Our target is the lysozyme inhibitor LprI N-terminal domain-containing protein from Donghicola.

Target sequence: MTFRMGAVCAVCLAAFMTPATAEVSIEAVDTCLEQAFTAGTNPNECVDQAHQTCGTMPEDMHSASALCFTKAREDWGAGIAAQMDALKAKADDKIMSIAGIEVKYDILSSLLQCDRMEELNRLSDQSGELILRQKAGCESTASGLAYVRLVWRSRSLK

Starting minibinder sequence: SKEELLKKLTEYQESGDKEKFVKALEELEEMEGGSESLVEFFEENFEKIDNYVLFFEFAKFFVKRL

Every structure and binding outcome we discuss is computed, not measured.

## Variant 1: Leu66Thr

The predicted binding verdict for Leu66Thr in the binder: steady. Leu66, the binder's last residue, rests against the target's Leu112, while the smaller, more polar threonine only grazes it. That contact seems to matter little, and we keep the starting design.

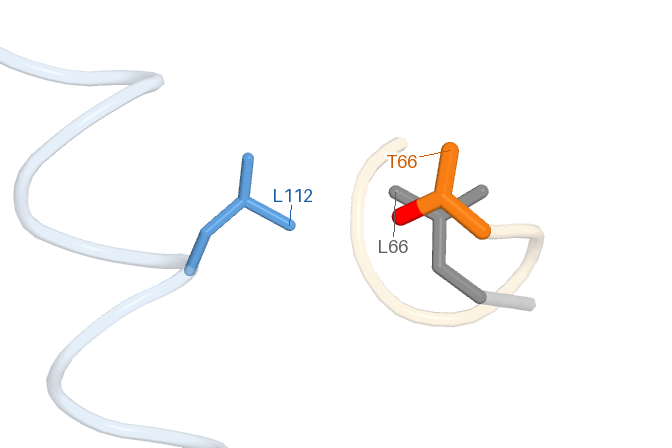
Leu66Thr beside the target's Leu112, with the old side chain in gray, the new one in orange and the target in blue. The close-ups each come from a single predicted structure, whose polar contacts are dashed; the text goes by what most predictions agree on, which may be fewer bonds.

## Variant 2: Leu66Ile

The thing to know about Leu66Ile is that it leaves the predicted interaction about where it was. Isoleucine is as hydrophobic as leucine, but the modelled geometry is too uncertain to say whether it still meets the target's Leu112. We stay with leucine.

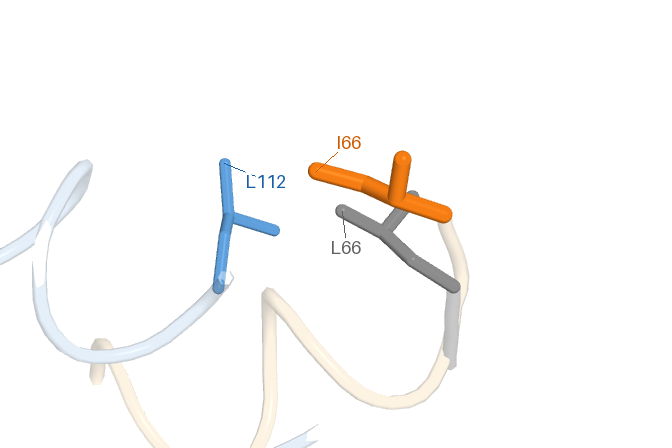
Leu66Ile and the target's Leu112.

## Variant 3: Phe56Ile

Against the target, the Phe56Ile form is predicted to perform better than the starting design. In the binder's fourth helix, Phe56 lies against the target's Arg73, Ile107, Leu111 and Glu139. Isoleucine keeps only Arg73 and Ile107, but its neighbors gain: the binder's Val53 now meets the target's Ala78, and the binder's Lys60 meets Arg73. Perhaps removing the bulky ring lets the helix settle more snugly. This becomes the best design so far.

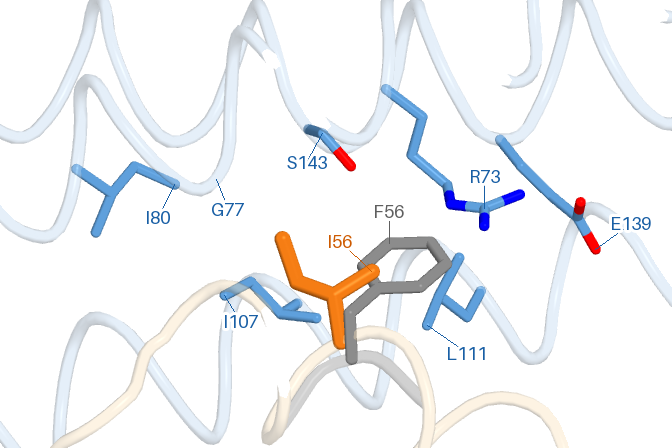
Phe56Ile among target residues including Arg73, Ile107, Leu111 and Glu139.

## Variant 4: Ile56Met

For Ile56Met, the computed verdict is that binding worsens. Methionine holds on to the target's Ile107 but trades Arg73 for Gly77, and the binder's Lys60 stops packing against Arg73 too. With phenylalanine and methionine both trailing isoleucine, this spot appears to prefer a compact, branched hydrophobe. Ile56 stays.

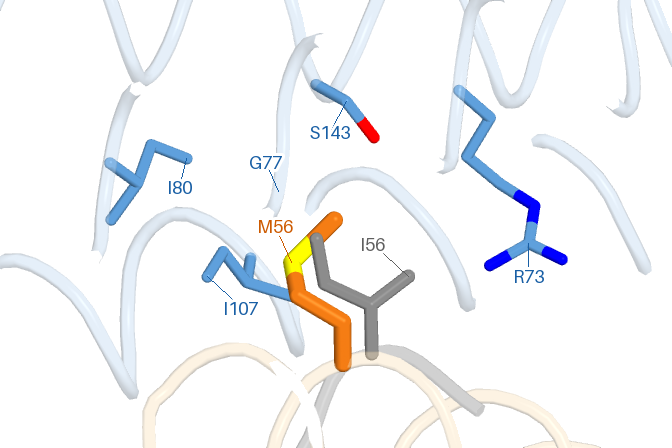
Ile56Met near the target's Arg73, Gly77 and Ile107.

## Variant 5: Lys60His

What to know about Lys60His is that it greatly weakens the predicted interaction. Lys60, one turn further along the binder's helix, lies against the target's Arg73 and Glu139 and forms a salt bridge with the glutamate. Histidine yields no dependable structure to inspect, but it is shorter and mostly uncharged, so it probably cannot supply that bridge. We set it aside.

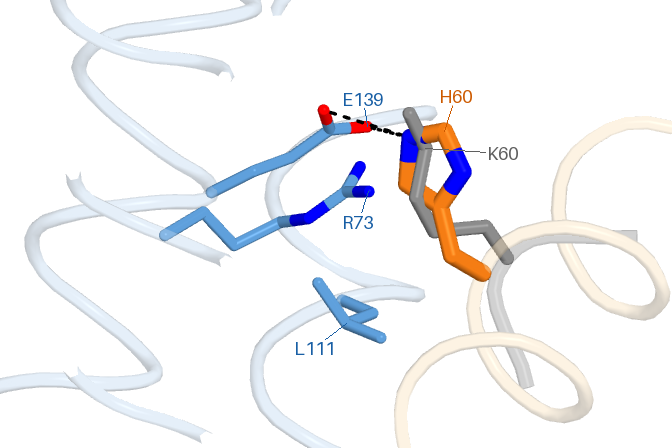
Lys60His with the target's Arg73, Leu111 and Glu139.

## Variant 6: Lys48Trp

The Lys48Trp form is expected to perform worse against the target than the best design so far. Lys48, in the binder's third helix, only brushes the target's Lys104, and the same goes for tryptophan. The contacts don't explain the drop, and we keep lysine.

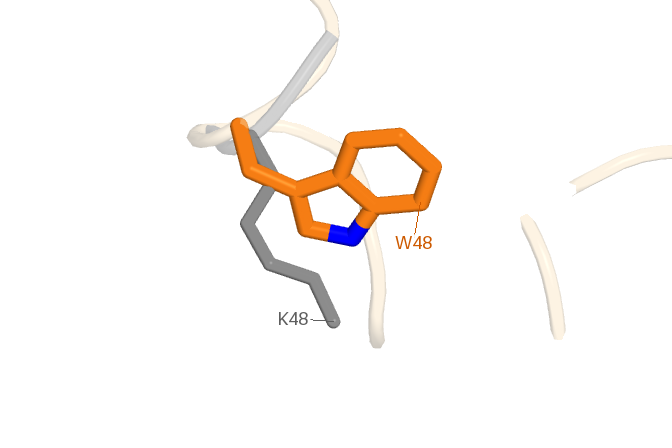
Lys48Trp, with no target residue close enough to draw.

## Variant 7: Lys60Arg

Predicted binding verdict for Lys60Arg: much improved. The binder's arginine preserves the salt bridge to the target's Glu139 and the packing against Arg73, and it also reaches Leu111. Meanwhile, the binder's Glu57 no longer sits near the like-charged Glu74 of the target.

Arginine's length and broad, flat charged tip plausibly let it pair and pack at once, even with the target's positive Arg73 still close by. We carry it forward alongside Ile56.

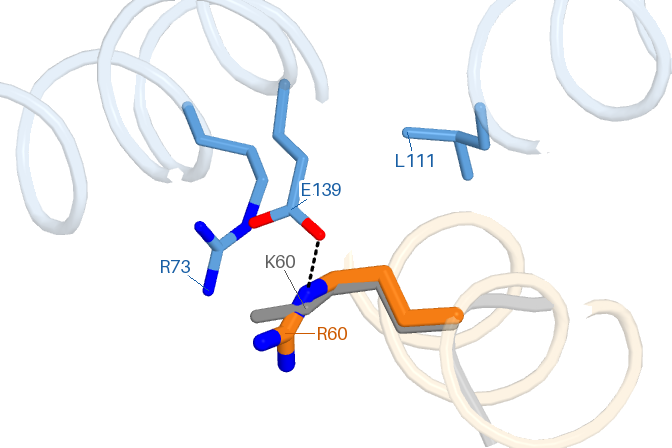
Lys60Arg with the target's Arg73, Leu111 and Glu139.

## Variant 8: Phe58Leu

The thing about Phe58Leu is that it strengthens the modelled interaction. This position is on the binder's fourth helix, yet neither side chain has a lasting contact with the target. The gain may come from packing within the binder, though the contacts cannot tell us. Leu58 joins Ile56 and Arg60 in the best design so far.

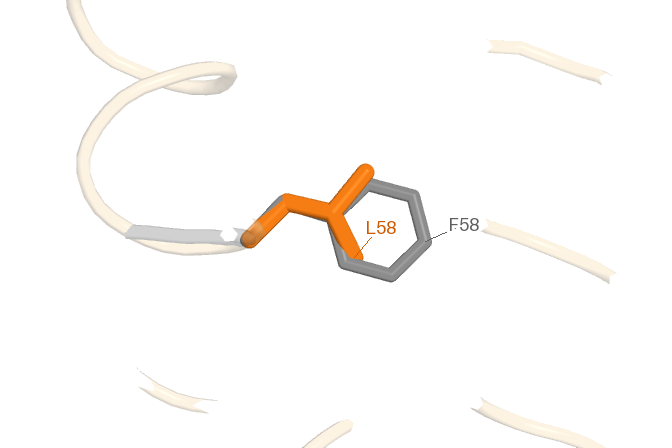
Phe58Leu, with no target residue within drawing range.

## Variant 9: Ala59Arg

Against the target, the Ala59Arg form is predicted to do far worse than the best design so far. The binder's Ala59 lightly touches a hydrophobic patch formed by the target's Ile107, Leu108 and Leu111. With arginine, the prediction settles on no reliable arrangement. Most likely a long, charged side chain finds neither room nor a polar environment there. Alanine remains.

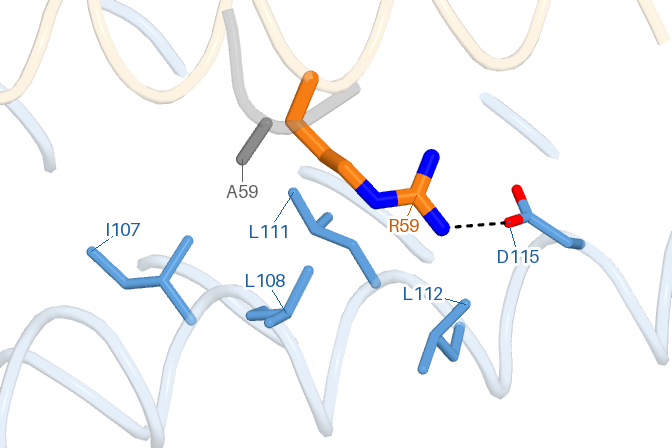
Ala59Arg facing the target's Ile107, Leu108, Leu111, Leu112 and Asp115.

## Variant 10: Lys18Gln

The computed verdict on binding for Lys18Gln: worsened. From the binder's second helix, Lys18 forms a salt bridge with the target's Glu74. Glutamine still lies against that glutamate but offers only a neutral hydrogen bond, and the binder's Val53 loses its own contact with Glu74. The charge itself seems to count, so Lys18 stays.

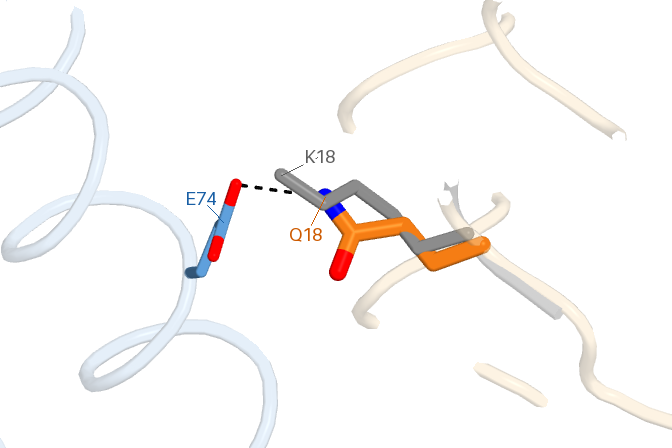
Lys18Gln and the target's Glu74.

## Variant 11: Phe55Gln

The point about Phe55Gln is that it sharply weakens the predicted interaction. Phe55, in the binder's fourth helix, packs against the target's Lys104 and Ile107, and glutamine keeps only Lys104. The binder's Phe46 also loses its backbone hydrogen bond to Lys104, Val53 leaves the target's Glu74, and Glu57 moves near that like charge.

A new hydrogen bond from the binder's Glu47 to the target's Tyr105 does not make up for this. The ring may be steadying much of the interface, and we keep it.

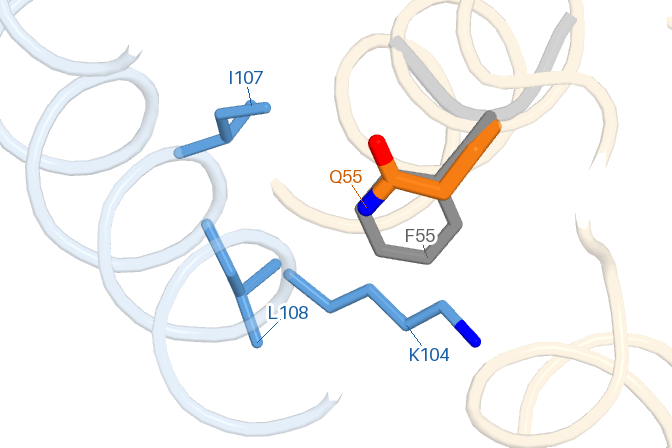
Phe55Gln with the target's Lys104, Ile107 and Leu108.

## Variant 12: Tyr52Arg

The Tyr52Arg form is expected to fare much worse against the target than the best design so far. Early in the binder's fourth helix, Tyr52 nestles among the target's Ile80, Ala81, Met84, Val103 and Lys104. The arginine model is too uncertain to read, but a positive charge presumably suits this largely nonpolar pocket poorly, especially beside a lysine. Tyrosine stays.

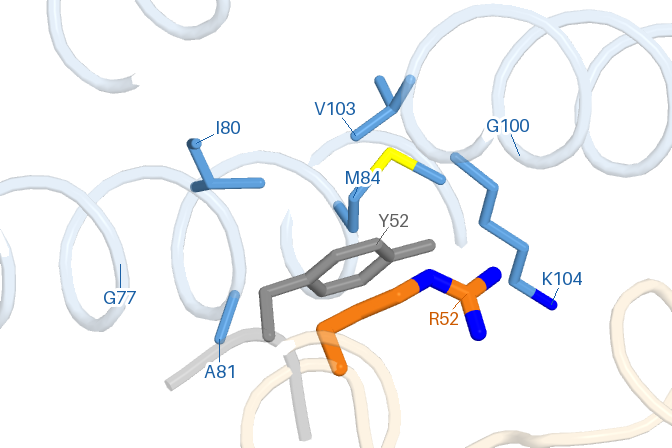
Tyr52Arg among target residues including Ile80, Ala81, Met84, Val103 and Lys104.

## Variant 13: Phe62Met

Predicted binding verdict for Phe62Met: about level. Late in the binder's fourth helix, Phe62 leans on the target's Leu108, while methionine finds no consistent partner. The binder's Leu66 also lets go of the target's Leu112, but Val63 picks up Leu108, which may compensate. We leave Phe62 in place.

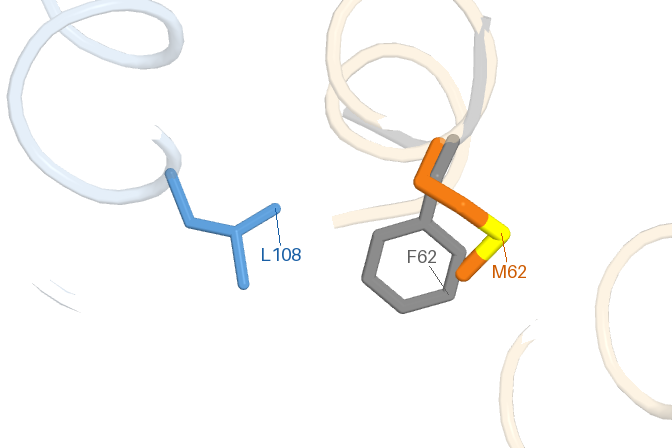
Phe62Met and the target's Leu108.

## Variant 14: Phe55Tyr

The thing to know about Phe55Tyr is that it leaves the modelled interaction essentially unchanged. Tyrosine retains the packing against the target's Lys104 and Ile107 and adds a hydrogen bond to the Lys104 backbone, while the binder's Val63 gains the target's Leu108. Taken with the glutamine result, this suggests that the ring is what matters, and that an extra hydrogen bond need not pay off. We continue with Phe55.

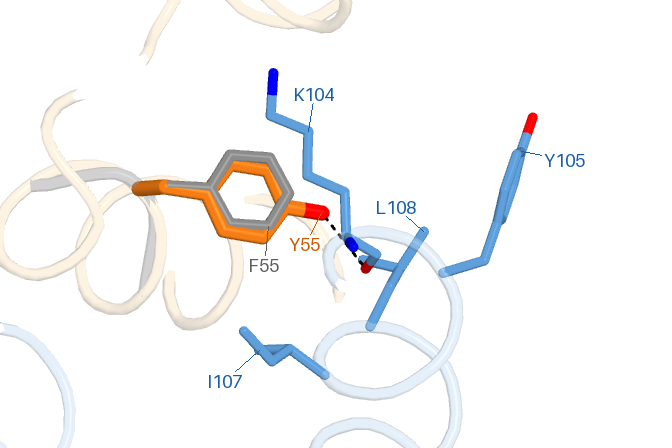
Phe55Tyr with the target's Lys104, Tyr105, Ile107 and Leu108.

## Variant 15: Ile49His

Against the target, the Ile49His form is predicted to fall short of the best design so far. Ile49 sits in the loop before the binder's fourth helix and makes a backbone hydrogen bond to the target's Lys104. Histidine makes it too, so the contacts leave the loss unexplained. Isoleucine may support the loop's shape better, and we retain it.

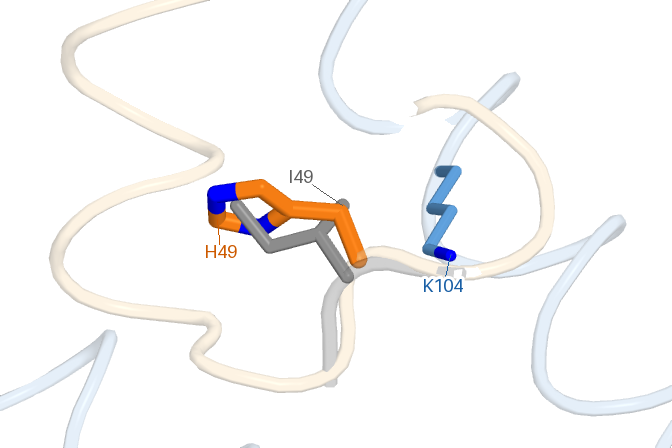
Ile49His and the target's Lys104.

## Variant 16: Gln13Leu

For Gln13Leu, the computed binding verdict is steady. Neither glutamine nor leucine engages the target consistently from this spot in the binder's first helix, which fits the lack of effect. We keep glutamine.

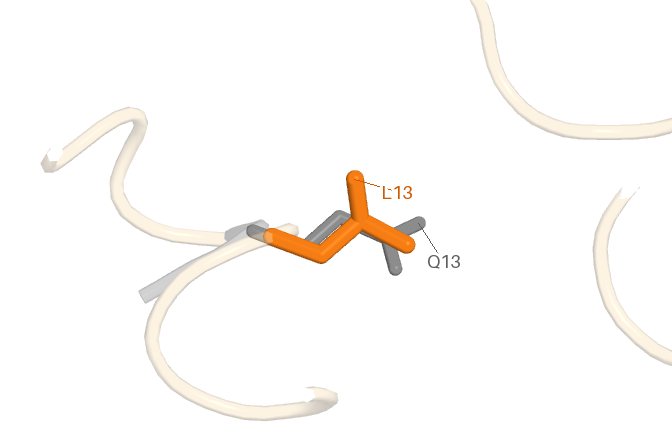
Gln13Leu, with no target residue near enough to show.

## Variant 17: Lys48His

What to know about Lys48His is that it makes little difference to the predicted interaction. Like lysine and tryptophan at this binder position, histidine only skims the target's Lys104. Since it is tolerated, the earlier drop with tryptophan probably reflects something other than lost charge, perhaps bulk. Lysine stays.

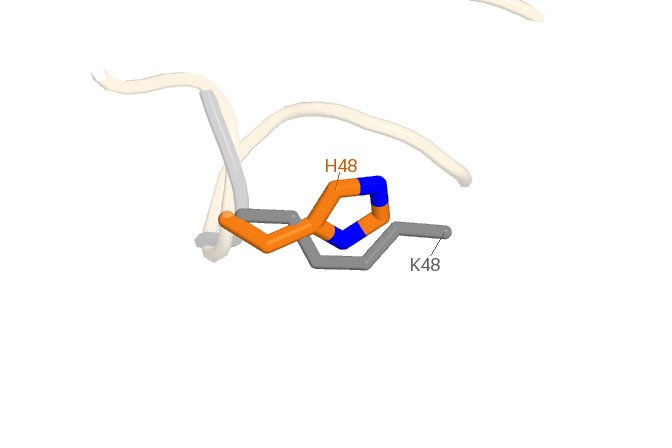
Lys48His, with no target residue close enough to draw.

## What this target wants

The best design overall is Phe56Ile/Phe58Leu/Lys60Arg. It is predicted to bind far better than the starting design, and its interface is modelled with confidence.

Final sequence: SKEELLKKLTEYQESGDKEKFVKALEELEEMEGGSESLVEFFEENFEKIDNYVLFIELARFFVKRL

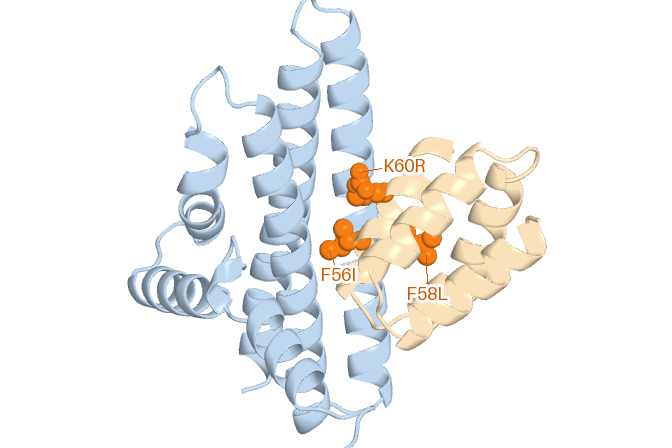
The whole final complex, with the target in pale blue, the binder in pale orange and the side chains that differ from the start as orange spheres.

The predictions favor a binder that lays the hydrophobic face of its fourth helix across the target's helices. That means Tyr52 in the pocket around the target's Ile80, Met84 and Val103, an aromatic ring at binder position 55 against the target's Lys104 and Ile107, compact isoleucine at 56 and small alanine at 59. The binder's Phe42, Phe46, Val53 and Val63 add packing, though none is mutated here, and the backbone at 46, 47 and 49 hydrogen-bonds to the target's Lys104.

Around that core, the predictions favor paired charges: the binder's Arg60 with the target's Glu139, and the binder's Lys18 with the target's Glu74. An untested bridge also links the binder's Glu57 to the target's Arg73. Leucine is preferred at binder position 58 and isoleucine at 49, for reasons the contacts don't reveal, while 13, 62 and 66 tolerate the changes tried.

What the predictions disfavor most in the binder is arginine at 52 or 59, glutamine in place of the ring at 55, and histidine at 60. Glutamine at 18, tryptophan at 48, histidine at 49 and methionine at 56 cost less, but are also best avoided.